# Reading the interface of a MotY minibinder, mutant by mutant

The target was the flagellar protein MotY from Vibrio.

Target sequence: MRFYLRLLLSLCCCSVTFPALSTPSWWQDTLSAMPYSNLKERIEKSGSWYGCEVQLRDNSTFISAFCLDDFSYYQQHLYGEVVLRRESAQFSFLTEYEWQRLNDLLLNLRKDGLVLRRVTIGQEHYDVVEALEKKSSELVDKEVILLMNRYPQETIRSLLWVKPGEFLTPSPSLNVQLRSDGEIIEVKVTRF

Starting minibinder: NELSEEENKELDRKIRELLGENARKLPPHSGDSVKYFYRHDGRRRTKERKTYREAYEDLLRKNS

Backbone model:
């Protein structure tokens, strides 16, 4: 009888192996308060990020660039690039557009604890900071959802996400721009 | 099957002609699918389809 009890306890310990990580550890580090110099080293040594050539549209300078063929972000799979500068990292993650993917990415950014600060769709701008001065968070969420559904998929969408403690900060240490043009979804991440 | 493999090689070549010189194959999410990274009008794109033929036909449709 005691052998079966020990065997059952061993099987119960398997539940501890659930991945606490629906996302890679370097992504958890990116979201953390880790100093940038430590984050830069983590990316350089991750083994998943490999050296590559990256072209930036704004011709800005950087020290090094890395690529990642598969960023597992919850149930999403994105191609990734990162440029490392002296005091910041800029990530760009790409996946093919589907409405379900855009919606799932929005929900997963919320699950990471990020808060939406601004929405731009076509020529419409929705400033969440200003809206919350006059409206409940529940009403703001409903208005954002309605705005997201008002336009065709090819209308350019850009959603800016920040850490909750930096919601009012002019220069946040982390900003995440979720962008769609109806053909590609980009998650652009700037971390200082 | 060598015939399917040869057809896929030819389709891959045709796909790369449409996507441009800098197109790359990426590891697909599904082991049987095909995935490309490429640039179109200076913009980065990715596409994954179940077969080379589906990828090729989709690109022809969008380019017509």
């Amino acid at each position: 009888m005691r052998f079966y009890l020990r065997l059952l306890l061993s099987l119960c310990c398997c539940s501890v192996t659930f991945p606490a990580l629906s996302t890679p550890s370097w992504w958890q580090d990116t979201l953390s308060a880790m100093p940038y110099s430590n984050l830069k080293e983590r990316i350089e040594k991750s083994g998943s990020w490999y050296g590559c050539e990256v072209q930036l549209r704004d011709n800005s300078t950087f020290i090094s660039a890395f690529c990642l063929d598969d960023f597992s972000y919850y149930q999403q799979h994105l191609y990734g690039e990162v440029v490392l500068r002296r005091e910041s990292a800029q990530f760009s993650f790409l996946t093919e557009y589907e409405w379900q993917r855009l919606n799932d990415l929005l929900l997963n950014l919320r699950k990471d604890g990020l808060v939406l600060r601004r929405v731009t769709i076509g020529q419409e701008h929705y400033d969440v900071v200003e809206a919350l001065e006059k409206k409940s968070s529940e009403l703001v969420d409903k208005e954002v959802i309605l705005l997201m559904n008002r336009y065709p998929q090819e209308t350019i969408r850009s959603l800016l996400w920040v850490k909750p403690g930096e919601f009012l900060t002019p220069s946040p240490s982390l900003n995440v721009q979720l962008r769609s043009d109806g053909e590609i979804i980009e998650v652009k991440v700037t971390r200082f | 099957n060598e015939l399917s493999e040869e057809e896929n090689k030819e389709l891959d070549r045709k796909i790369r002609e449409l996507l441009g010189e800098n197109a790359r194959k990426l590891p697909p999410h599904s082991g049987d699918s095909v995935k490309y990274f490429y640039r179109h009008d200076g913009r980065r794109r990715t596409k994954e389809r179940k077969t080379y033929r589906e990828a090729y036909e989709d690109l022809l449709r969008k380019n017509s």

All structures and binding effects described here came from computational prediction, not from measurements at the bench.

## The binder's loop and strands

The first mutant changed the starting binder, our initial baseline, with L26F, R39K and K47A. Predicted affinity was much lower. In the baseline, L26 in the binder's loop rested against target Y79, while the strand residues R39 and K47 only grazed target Q55 and E96. The mutant could not be placed reliably, so its contacts were unknown, though a rigid phenylalanine ring may have fitted poorly beside Y79.

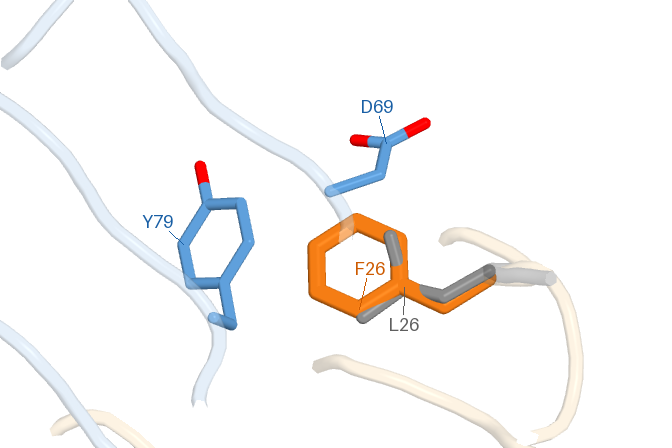
L26F near target D69 and Y79, overlaid on the baseline pose, with the old side chain in gray, the new one in orange and target residues in blue. The close-ups each come from a single predicted structure, whose polar contacts are dashed; the text follows the consensus of the predictions, so the two can differ.

With H29L, R44W and K47R, the modelled interaction got far weaker. Binder H29 had leaned on target H77 and hydrogen-bonded to it. R44, on the binder's second strand, had formed salt bridges with target E81 and E186, hydrogen-bonded to S92 and touched L94. No dependable complex emerged, perhaps because leucine's side chain offered no hydrogen bond and tryptophan no positive charge.

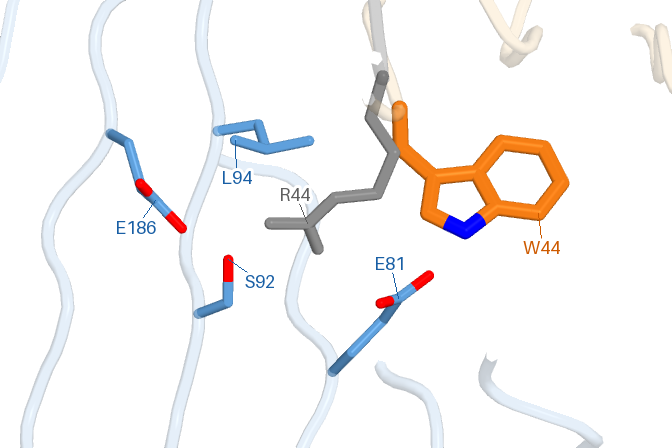
R44W on the baseline pose, with target E81, S92, L94 and E186.

The combination of L26Y, F37L and R39L was predicted to be very harmful. Target Y79 had been touched by both L26 in the binder's loop and F37 on its first strand, so this mutant altered both at once, along with R39's faint contact with target Q55. Its placement was uncertain, and no single mutation could be blamed.

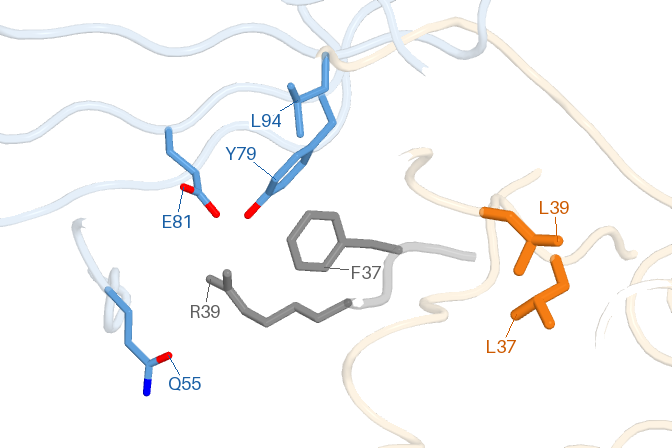
F37L and R39L overlaid on the baseline pose, near target Q55, Y79, E81 and L94.

Next came R39P, R45Q and K47H, which were expected to hurt badly. Binder R45 had paired with target D181 and E183 and lain against E183 and I184. Whether glutamine kept any of that contact was unclear, since the prediction settled on no binding mode. One plausible problem was the proline in the first strand: with no backbone NH and little flexibility, proline tends to disrupt β-sheets.

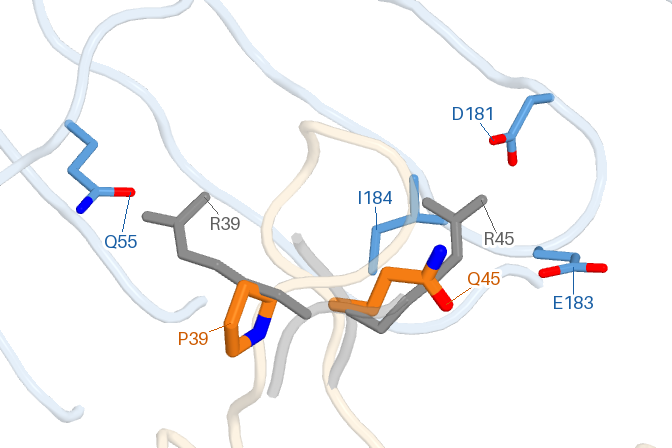
R45Q and R39P on the baseline pose, with target Q55, D181, E183 and I184.

## The second strand and the target's acidic residues

R39T, R44L and R45W together gave much lower predicted affinity. Binder R44 and R45 had reached target E81, E186, D181 and E183 between them, whereas their replacements could not be located with any certainty. Removing three arginines may have cost too much attraction to this acidic surface, although that did not show that each was needed.

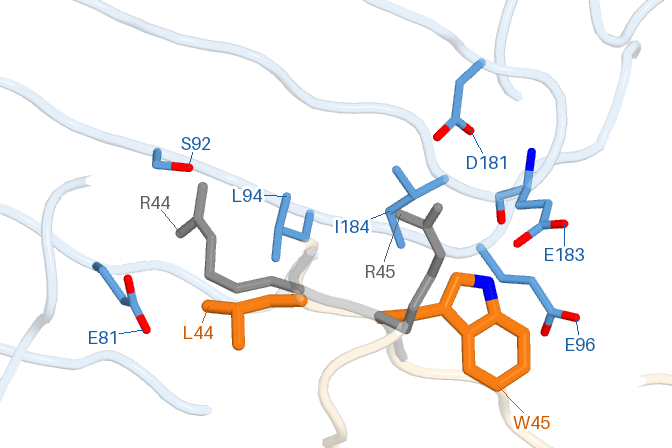
R44L and R45W overlaid on the baseline pose, among target E81, L94, D181, E183 and I184.

The modelled interaction became far weaker with L26W, R44N and E48K. Binder E48 had sat at the edge of target E96, where a lysine might seem a better match. But asparagine was short and neutral, unable to reproduce R44's salt bridges to target E81 and E186, and tryptophan was much bulkier than the leucine beside target Y79. With no trustworthy new contacts, either remained a possible cause.

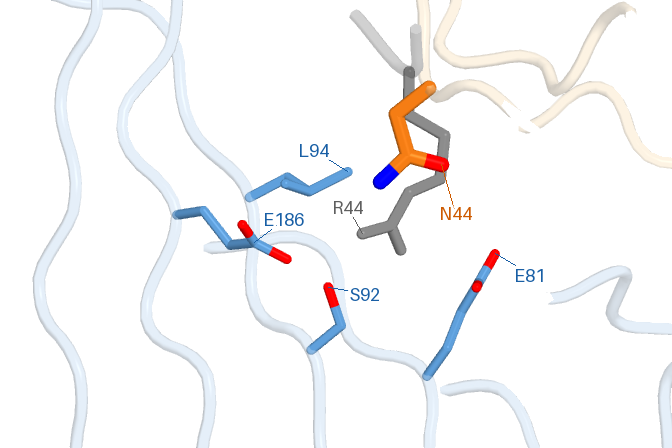
R44N with target E81, S92, L94 and E186.

## Around target H77, Y79 and I184

A mutant carrying L26I, H29K and T46R was predicted to be strongly harmful to binding. Binder T46 had only skimmed target L94, T95, E96 and I184, while L26 and H29 had engaged target Y79 and H77. The new arrangement was unresolved. Extra positive charge was evidently not enough, and losing the fit between the binder's histidine and the target's may have mattered more.

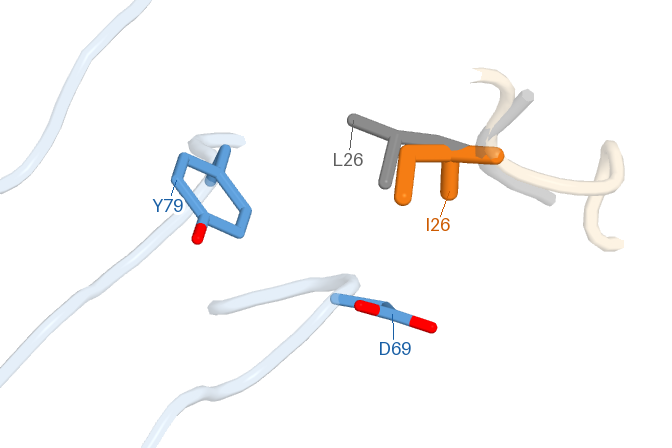
L26I on the baseline pose, beside target D69 and Y79.

Predicted affinity fell sharply with R24F, H29V and R45F. In the binder's loop, R24 had made a salt bridge to target D69 and had both touched and hydrogen-bonded to Y79. This mutant removed that polar group, along with those that H29 offered to target H77 and R45 to target D181 and E183. It had no convincing position on MotY, and the effects could not be separated.

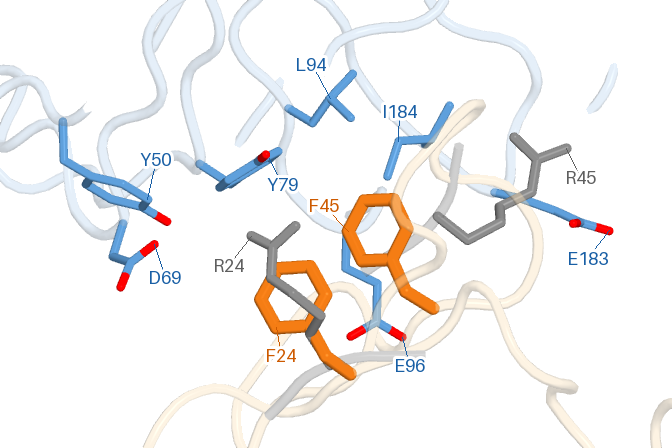
R24F and R45F overlaid on the baseline pose, with target Y50, D69, Y79, E183 and I184.

With F37L, R45F and N63F, predicted affinity was much higher, and this mutant became the baseline. Binder L37 kept the contact with target Y79. F45 gave up the salt bridges to target D181 and E183 but still lay against E183 and I184, whose hydrocarbon portions plausibly suited an aromatic ring. Position 63, in the binder's second helix, had no consistent target contact before or after.

The binder also shifted on MotY: R24 gained a hydrogen bond to target Y50, L26 met target D69, and K47 formed a salt bridge with target E96. The gain may have come from this reseating as a whole. Both F37L and R45F had appeared in much weaker mutants, a reminder that a poor combination does not condemn each of its parts.

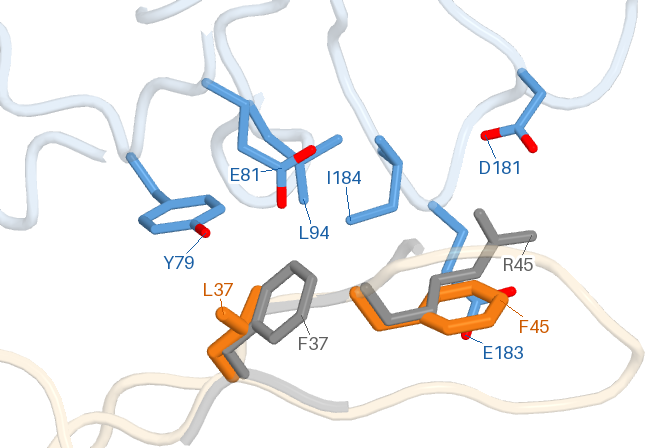
R45F and F37L with target Y79, E81, L94, D181, E183 and I184.

Adding H29Y, L37W and R44F to the new baseline was expected to hurt greatly. Large aromatics replaced the histidine bonded to target H77, the leucine against target Y79 and the arginine paired with target E81 and E186. The prediction gave no firm picture of where the rings went, but crowding and the loss of charge at binder position 44 were both reasonable suspects.

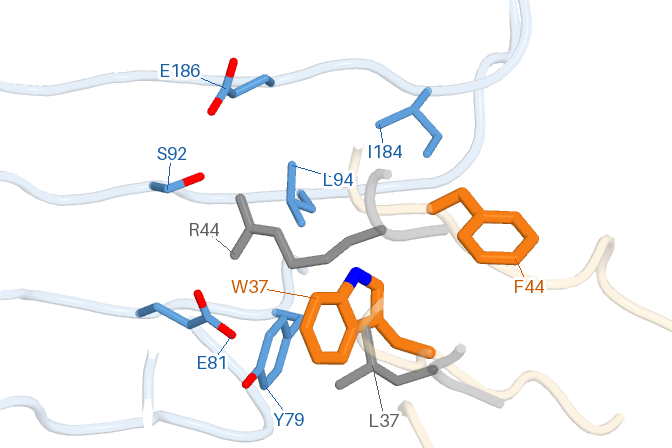
R44F and L37W among target Y79, E81, S92, L94, I184 and E186.

## Charged partners for target D181, E96 and E81

K35S, R43Q and K47E made the modelled interaction much weaker. Binder K35 had only brushed target H77, but R43 had formed a salt bridge with target D181, as had K47 with target E96. Although no reliable complex was available to confirm it, neutralizing R43 probably cost attraction, and a glutamate at position 47 may have repelled its former partner.

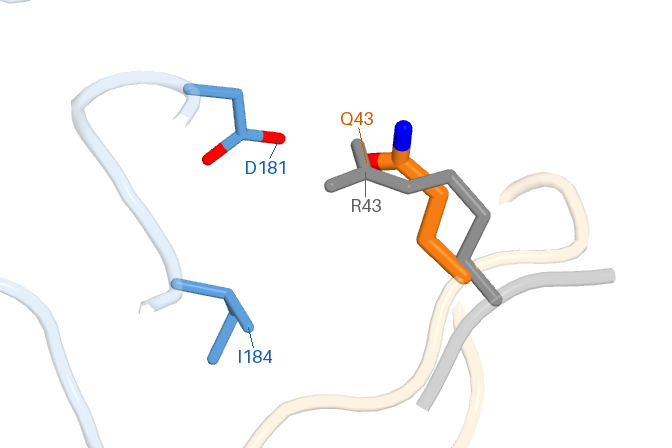
R43Q on the baseline pose, near target D181 and I184.

The set R24E, H29V and R43K was predicted to be highly harmful. Binder R24 had bonded to target Y50 and D69, H29 to target H77, and R43 to target D181; the mutant's own contacts could not be established. Lysine preserved the charge at position 43, so the loop mutations looked more disruptive, particularly an acid in place of D69's partner. Still, lysine's shorter reach could have contributed.

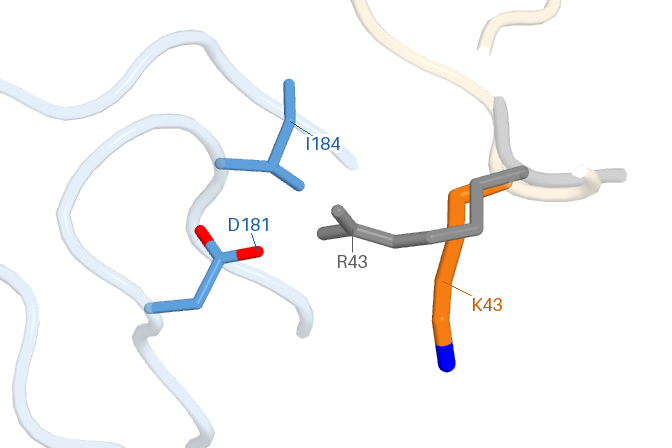
R43K overlaid on the baseline pose, with target D181 and I184.

P27H, R39H and K44 in place of R44 (R44K) made the modelled interaction stronger, and all three were carried into the baseline. Binder P27 had simply rested on target D69, whereas H27 kept that contact and added a hydrogen bond through its own backbone. H39 no longer touched the target consistently. K44 retained the salt bridge to target E81 and lay along E81 and L94, while giving up arginine's links to target E186 and S92.

Elsewhere, binder R24 gained a hydrogen bond to target Y79, K35 bonded to the backbone of target D69, and R43 added a salt bridge to target E183. In exchange, R24 lost its salt bridge to D69, and binder T46 its hydrogen bond to the backbone of target E96. The balance appeared favorable, but no mutation could be credited alone.

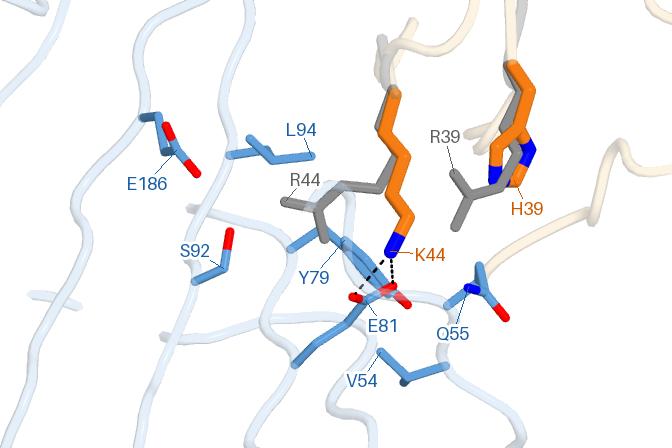
R44K and R39H with target V54, Q55, Y79, E81, S92, L94 and E186.

Against this baseline, K44N, E48R and D58P gave far lower predicted affinity. Binder E48 and D58 had both been near target E96, so replacing them might have eased repulsion. However, asparagine could not keep K44's salt bridge to target E81, and proline risked distorting the binder's second helix. The resulting model was too uncertain to distinguish these effects.

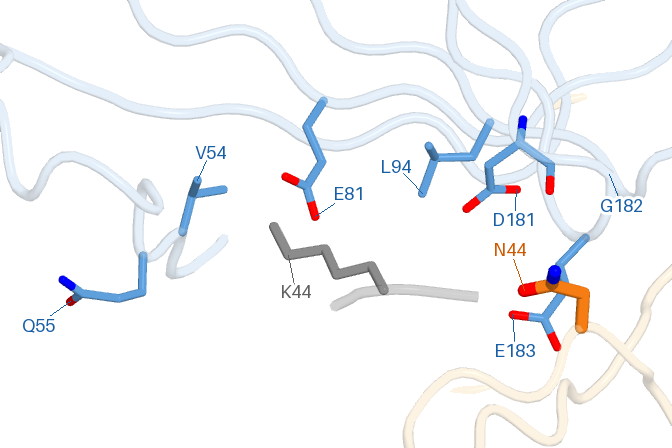
K44N on the baseline pose, among target V54, Q55, E81, L94, D181 and E183.

## The loop beside target D69

L26T, R43I and F45L were expected to hurt considerably. Binder L26 had nestled against target D69 and Y79, R43 had paired with target D181 and E183, and F45 had covered target E183 and I184. The mutant lacked a well-defined binding mode. Smaller side chains at 26 and 45 may have left gaps, and isoleucine had no charge to offer the acids.

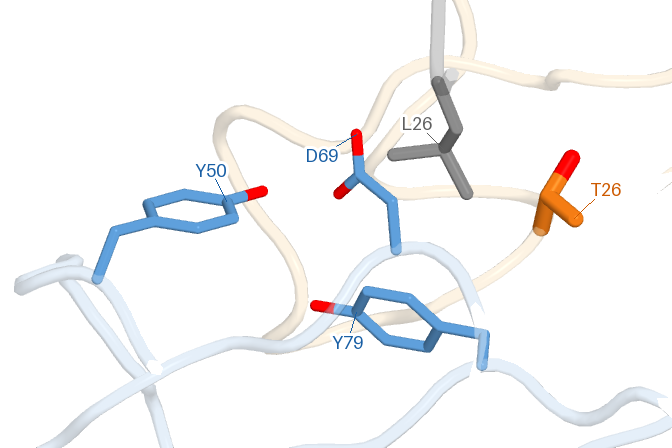
L26T overlaid on the baseline pose, beside target Y50, D69 and Y79.

For R24E, K35R and K44R, the modelled interaction was far weaker. Binder R24 had hydrogen-bonded to target Y50 and Y79, K35 to the backbone of target D69, and K44 had paired with target E81. No new contacts could be trusted. Arginine at 44 had served in earlier baselines and K35R preserved charge, making the reversal at 24 the likeliest cause, though it was never tested alone.

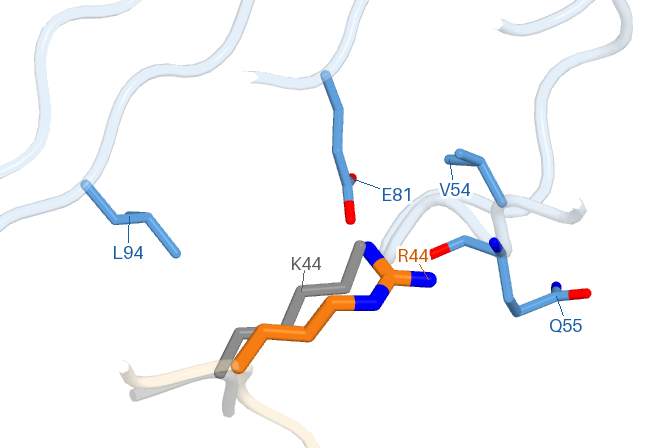
K44R on the baseline pose, with target V54, Q55, E81 and L94.

Combining L26E, H29S and L37V was predicted to be very harmful. Binder L26 and L37 had both touched target Y79, with L26 also against target D69 and H29 against target H77. The mutant's position remained in doubt. Glutamate may have been repelled by D69, while serine and valine may have been too short to maintain the old contacts.

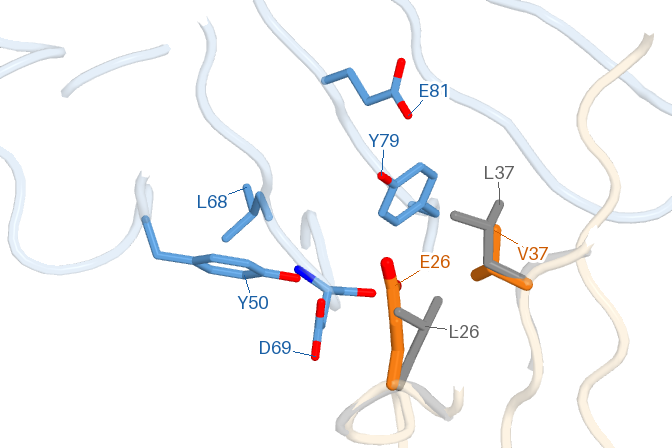
L26E and L37V overlaid on the baseline pose, near target Y50, L68, D69, Y79 and E81.

## The interface as a whole

The best design carried P27H, F37L, R39H, R44K, R45F and N63F. Its predicted affinity was much higher than that of the starting binder, and its interface was modelled with confidence.

Final sequence: NELSEEENKELDRKIRELLGENARKLHPHSGDSVKYLYHHDGRKFTKERKTYREAYEDLLRKFS

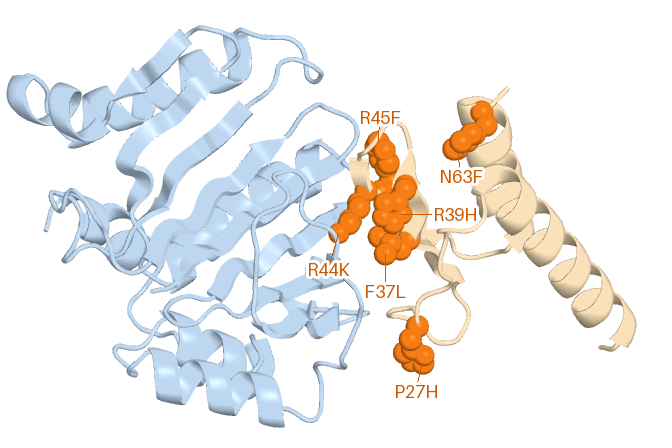
The whole final complex, with the target in pale blue, the binder in pale orange and side chains that differ from the start as orange spheres.

Because mutations always came in groups, the preferences at individual positions remained inferences. Along the binder's second strand, the predictions favored positive side chains facing MotY's acids: R43 for target D181 and E183, lysine or arginine at 44 for target E81, and K47 and R49 for target E96. Position 45 did not need a charge, and the best designs had phenylalanine there against target E183 and I184.

Around target Y79, the predictions favored leucines at binder positions 26 and 37, surrounded by hydrogen-bonding residues: R24 for target Y50 and Y79, the backbone of H27 and the side chain of K35 for target D69, and H29 for target H77. Binder H39 and F63 had no steady interface role.

The changes to avoid were those seen only in mutants with much lower predicted affinity: replacing binder R24, L26, H29 or R43, removing the positive charge at 44, introducing glutamate near target D69 or E96, and putting proline into a strand or helix.